# Designing a minibinder against a STAS domain-containing protein

The target is a STAS domain-containing protein from Lactobacillales.

Target sequence: MLLSIFVFIAKVSKLKFNKANETIYISGQLFFASANSLIEYFEKQDPQENIMIDLSHVHIWDESGIDALFATLNILDTKYHSYKIVGLQTTNMKLKAKIDSINSL

Starting binder: SEALAEALGLSPEEYERAREYAIQFLEAGENGSMDFEEMVARIEEEDDDPVTRRGIEMMREIYREVRAEAESQ

The predicted pose of the binder on its target:
């Protein structure tokens, strides 16, 4: 039987990914404990023509989460001809500006 | 502390690993991007699983210890 403290840590460290049609829906808490799971998910995806990434159920809590999103955008640049990022709520102006730029292409 | 580890039923190794998470939570809060209690409250609203609730209680105790140690320095 796993200890409750580590069951909790494992649960909050895990993002959920649901791919439907050309959209990947992501949910969960994005912070130091979950940042790598975001990056690892997209590292494993095969290159594709187009994708939409819905972040409306992602909550970013720290700088590790912001950094993971920037790293993910770099991965997306190499794997997709075209992609869009929708639904993210953030006050980080550099990240917001980058996403706005991506979406206007 | 050894006393808190024993109270929570954690081996020394398990306690030290959980303490590392608590330190990272504290550091994230000091950087102004995260409030540990606010994050936990949001998780509690969405997940009332007894195992999750117990894990939160245990992490709170270790977090409070780490915070108190940092404030005493």
């Amino acid at each position: 039987m796993l200890l409750s403290i580590f069951v909790f840590i494992a649960k909050v460290s895990k993002l959920k990914f649901n791919k439907a049609n050309e959209t990947i829906y992501i949910s969960g808490q994005l912070f130091f404990a979950s940042a790598n799971s975001l990056i690892e998910y997209f590292e494993k995806q095969d290159p594709q023509e187009n994708i939409m990434i819905d972040l409306s159920h992602v909550h970013i809590w720290d700088e590790s989460g912001i950094d993971a999103l920037f790293a993910t955008l770099n991965i997306l640049d190499t794997k997709y001809h075209s992609y869009k990022i929708v639904g993210l709520q953030t006050t980080n102006m550099k990240l917001k500006a980058k996403i706005d730029s991506i979406n206007s292409l | 502390s050894e006393a808190l580890a024993e109270a929570l039923g954690l081996s020394p190794e398990e306690y030290e690993r959980a303490r590392e998470y608590a330190i990272q939570f504290l550091e994230a809060g000091e950087n102004g991007s995260m409030d540990f209690e606010e994050m936990v409250a949001r998780i509690e609203e969405e997940d009332d699983d007894p195992v999750t609730r117990r894990g939160i209680e245990m992490m709170r105790e270790i977090y409070r210890e780490v915070r108190a140690e940092a404030e005493s320095q």

All structures and binding effects described here come from computation, not from experiment.

## The binder's loop and helix 4

What happens when the binder's loop gives up a side chain through Ser33→Gly? Predicted affinity stays about the same. Serine lies against target Asp62, whereas glycine only grazes target Trp61. Elsewhere, binder Phe25 and Phe36 reach target Phe8 and binder Glu14 leaves target Phe6, with no clear net effect. The starting design remains the reference, the best design so far, on which each new mutant is built.

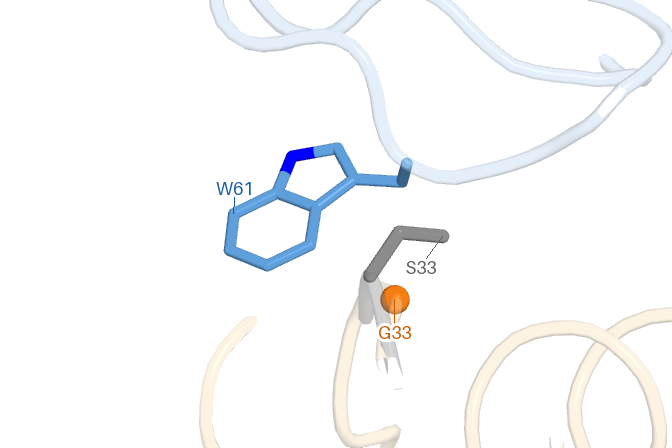
Ser33→Gly near target Trp61, with the old binder laid onto the new pose, the old side chain in gray, the new residue in orange and the target in blue. Dashes in these pictures mark polar contacts in a single prediction; the discussion ignores those that don't recur across predictions.

How does Met58→Ala, in helix 4, fare? It is predicted to impair binding severely. Methionine rests on target Ile5, and with alanine the binder cannot be placed reliably on the target. The long nonpolar side chain probably covers Ile5 in a way that a methyl group cannot. Met58 stays.

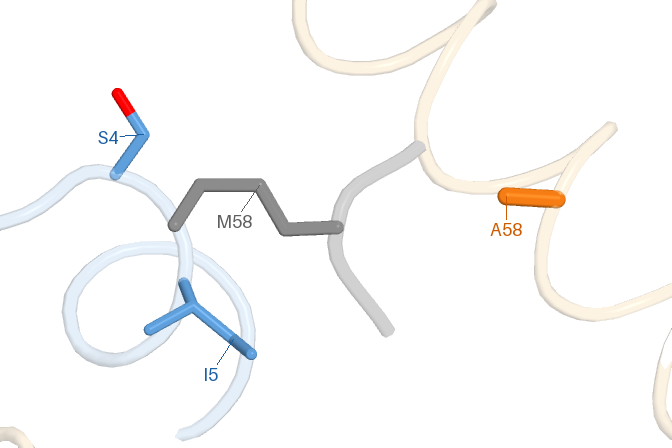
Met58→Ala beside target Ser4 and Ile5, with the mutant laid onto the earlier design's pose.

What does an aromatic ring do in the loop, as in Met34→Phe? Predicted affinity increases. Methionine touches target Phe31, Trp61 and Asp62, while phenylalanine keeps just the two aromatic partners, which a flat ring plausibly suits better. Contacts also form between binder Ala28 and target Phe32 and between binder Val40 and target Phe8, and binder Glu46 gains a hydrogen bond to target His59, although binder Ile43 leaves target Val12. This mutant becomes the reference.

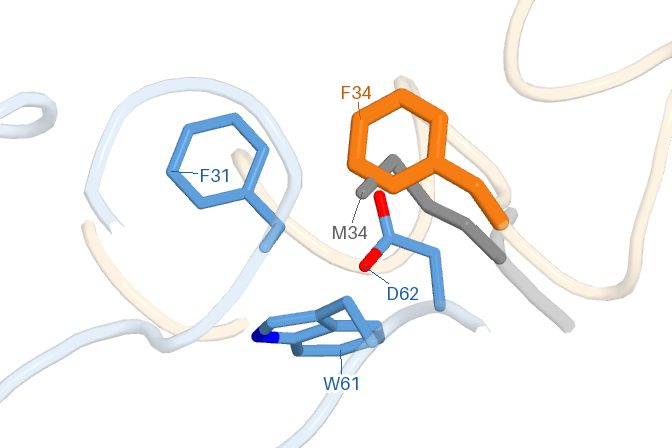
Met34→Phe with target Phe31, Trp61 and Asp62.

Does it matter if Thr52→Val exchanges a hydroxyl for a methyl group in helix 4? Predicted binding hardly changes. Threonine forms a hydrogen bond with target Lys11. Valine cannot, but it has a similar shape and still lies against the lysine, which appears to suffice in this design. The reference keeps Thr52.

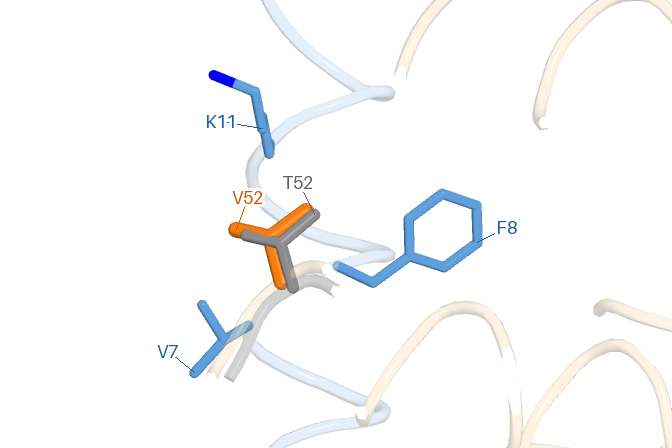
Thr52→Val with target Val7, Phe8 and Lys11.

What follows when Val51→Glu puts a negative charge next door? Predicted affinity is much higher. Both side chains touch target Ser4 and Val7, so the direct contacts do not explain the gain. One possibility is that glutamate suits the partial positive charge at the start of the target's helix, close to the chain's amino terminus. Farther away, binder Ser33 gains target Lys94 and binder Phe34 gains target Phe32, while binder Ala18 loses target Ile5. The reference now carries both Phe34 and Glu51.

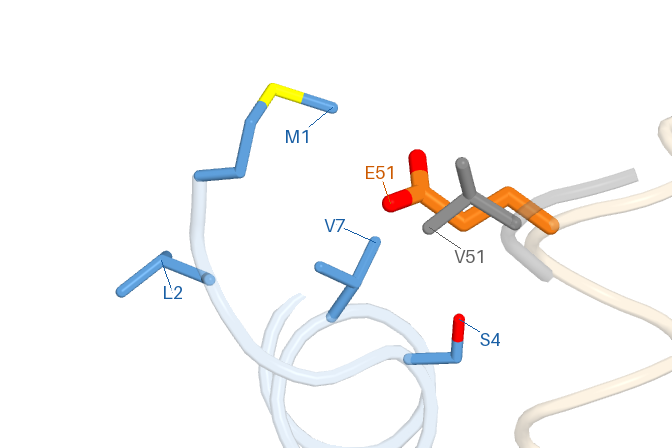
Val51→Glu with target Met1, Leu2, Ser4 and Val7.

## Helix 3 near target Gln29

How does the interface respond to Arg42→Tyr in helix 3? Predicted affinity is essentially unchanged. Tyrosine keeps arginine's contacts with target His59 and Trp61 and adds target Gln29. Either side chain offers a flat group that can lie against rings, which may matter more here than charge. An added contact need not bring an advantage, and Arg42 is retained.

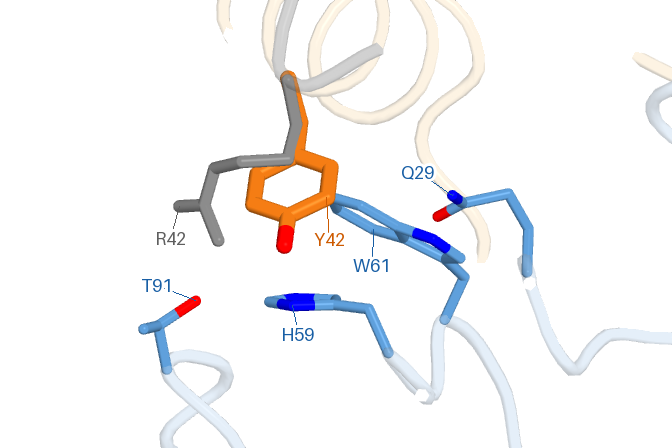
Arg42→Tyr with target Gln29, His59, Trp61 and Thr91.

What about trimming the next residue by one carbon, with Ile43→Val? The replacement is expected to make little difference. Both residues touch target Gln29. Binder Phe34 loses target Phe32 and binder Met39 loses target Val12, apparently at little cost. The reference is unchanged.

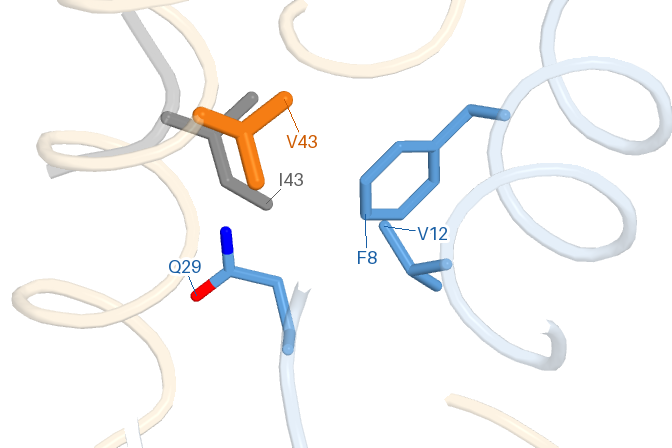
Ile43→Val with target Phe8, Val12 and Gln29.

## Helix 4 opposite target Phe8 and Lys11

What comes of shortening a helix 4 side chain through Ile56→Ala? Predicted affinity decreases. Alanine still touches target Phe8, but presumably covers less of the ring than isoleucine does. Binder Ile43 takes over from Val40 as a partner of that ring, binder Ala18 gains target Ile5, and binder Met39 loses target Val12. A contact can persist while the fit deteriorates. Ile56 is kept.

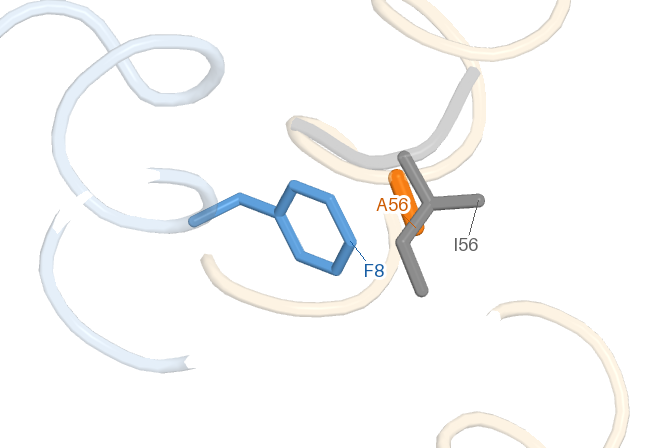
Ile56→Ala beside target Phe8.

How does Thr52→Val behave now that its neighbor is Glu51? This time it is expected to hurt binding. As before, the hydrogen bond to target Lys11 gives way to simple packing, and here binder Ala18 also picks up target Ile5. Since the same bond is lost in both Val52 mutants, that loss alone cannot explain the different outcomes. The value of threonine seems to depend on the residue at position 51. Thr52 stays.

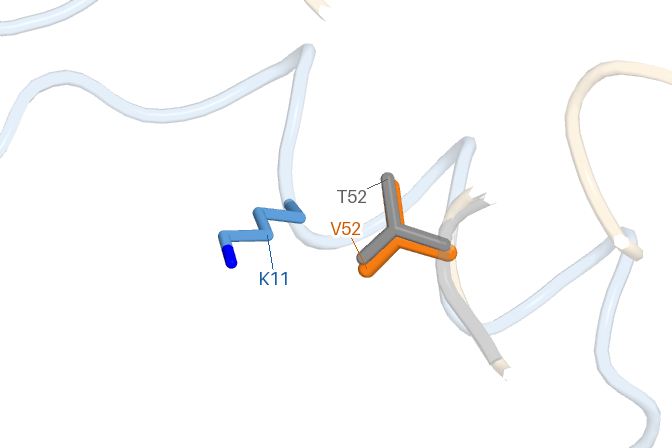
Thr52→Val beside target Lys11.

## Along helices 3 and 4

What is the effect of Glu44→Ile, which makes a charged position in helix 3 nonpolar? Predicted affinity holds about level. Neither residue makes a lasting contact with the target, so the new hydrophobic surface probably has nothing there to bury itself against. The replacement is not adopted.

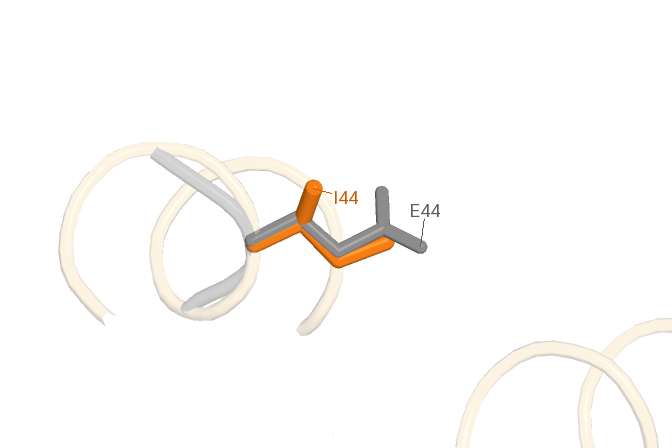
Glu44→Ile, with no target residue close enough to be drawn.

And the same exchange earlier in that helix, Glu38→Ile? No appreciable change in binding is predicted. This position does touch the target, at Trp61, but isoleucine simply keeps the contact that glutamate already makes. Glu38 remains.

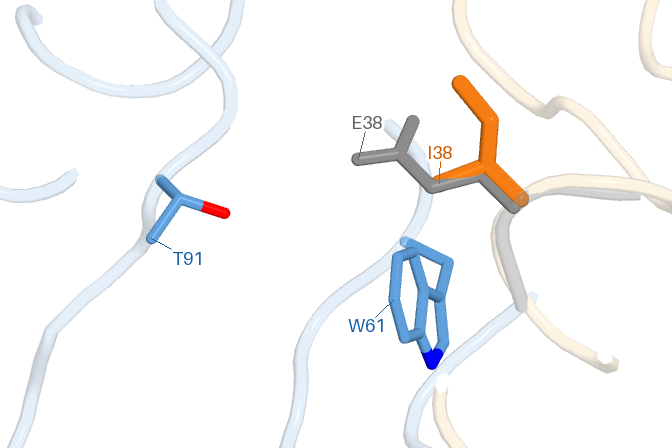
Glu38→Ile with target Trp61 and Thr91.

What if that position becomes small and polar, through Glu38→Ser? Predicted affinity is again similar to that of the reference. Serine also reaches target Trp61, while in helix 2 binder Tyr21 gains target Phe6 and binder Gln24 loses target Phe32. Neither length nor charge seems essential at position 38, and the mutant is set aside.

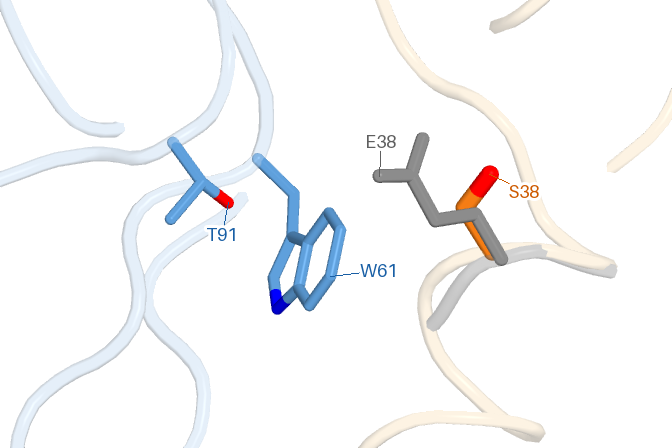
Glu38→Ser with target Trp61 and Thr91.

How does Met59→Lys, one long flexible side chain for another in helix 4, turn out? Predicted affinity decreases sharply. Methionine nestles among target Ile5, Phe8 and Ile9, whereas the lysine mutant yields no dependable bound arrangement. The likely reason is the cost of taking a charged group out of water and placing it among nonpolar residues. Met59 is retained.

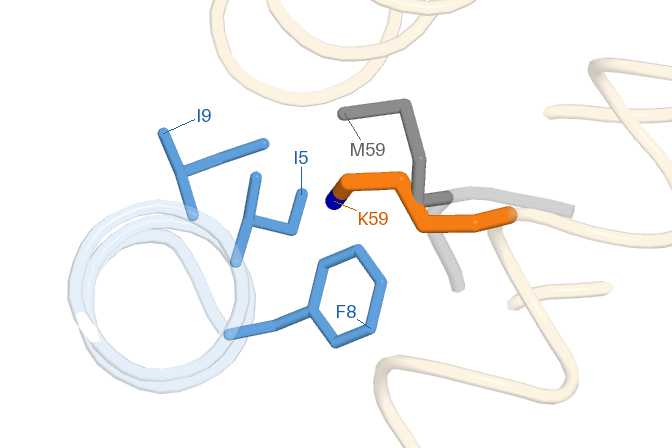
Met59→Lys with target Ile5, Phe8 and Ile9.

Back in helix 3, what does Glu38→Leu do? It is expected neither to help nor to hurt noticeably. Leucine lies against target Trp61, as glutamate, isoleucine and serine do. Such tolerance suggests a partly exposed position at the rim of the interface. The reference keeps its glutamate.

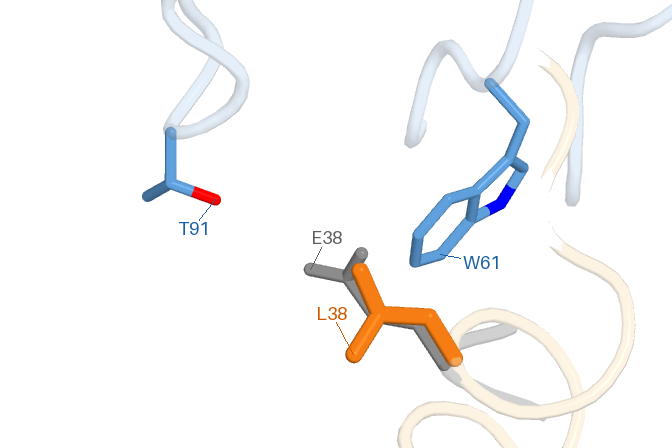
Glu38→Leu with target Trp61 and Thr91.

What happens with leucine one position along, in Met39→Leu? Predicted affinity is far lower. Methionine spans target Val12, Gln29, Phe31 and Trp61, and leucine keeps all but Val12. Binder Ile43 shifts from target Gln29 to Val12, and the binder's loop loses its contacts with target Lys94 and Phe32. Position 39 also loses Val12 in the roughly neutral Ile43→Val mutant, so that loss is an incomplete explanation. Branched leucine may fit this site less well than flexible methionine and displace its neighbors. Met39 stays.

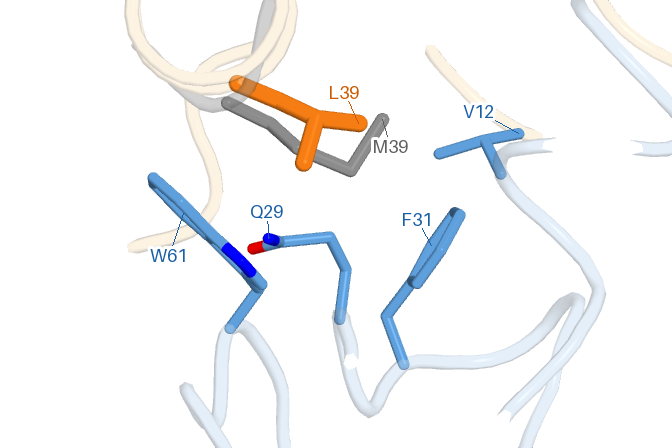
Met39→Leu with target Val12, Gln29, Phe31 and Trp61.

## Helix 2 near target Leu3 and Phe6

What results from Glu14→Gln, which keeps the shape of a helix 2 side chain but removes its charge? The replacement is predicted to impair binding greatly. Glutamate touches target Leu3 and Phe6, and glutamine only Phe6. Binder Ala28, Ser33 and Val40 lose target Phe32, Lys94 and Phe8 respectively, while binder Ala18 gains target Ile5 and binder Phe25 gains target Val12. Negative charge near the target's amino terminus may help orient the binder, although Glu14 shows no salt bridge to support that idea. Glu14 is kept.

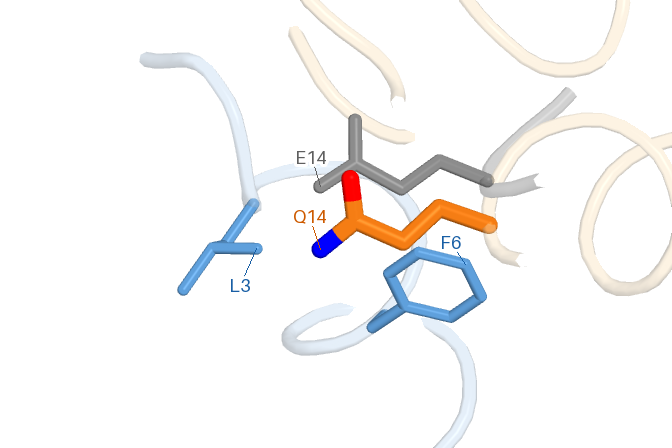
Glu14→Gln with target Leu3 and Phe6.

## The whole interface

The best design carries Met34→Phe and Val51→Glu. Its predicted affinity is much higher than that of the starting binder, and its interface is modelled with confidence.

Final binder: SEALAEALGLSPEEYERAREYAIQFLEAGENGSFDFEEMVARIEEEDDDPETRRGIEMMREIYREVRAEAESQ

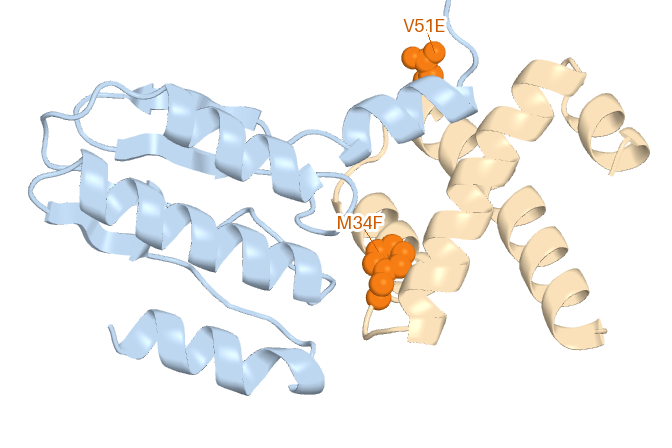
The final complex, with the target in pale blue, the binder in pale orange and the side chains from Met34→Phe and Val51→Glu as orange spheres.

What does this target want from a binder? The predictions favor substantial nonpolar side chains against target Ile5, Phe8 and Ile9, supplied by binder Ile56, Met58 and Met59. At the aromatic patch around target Phe31 and Trp61, they favor phenylalanine at binder position 34 and unbranched methionine at 39. Near the target's amino terminus they prefer glutamate at binder positions 14 and 51, and with Glu51 present they prefer Thr52, which forms a hydrogen bond with target Lys11.

Binder positions 33, 38, 42, 43 and 44 tolerate the replacements tried, with no clear predicted gain. The predictions argue against shrinking 56 or 58 to alanine, placing lysine at 59, or putting Val52 beside Glu51. They also strongly disfavor leucine at 39 and glutamine at 14, however conservative those replacements look.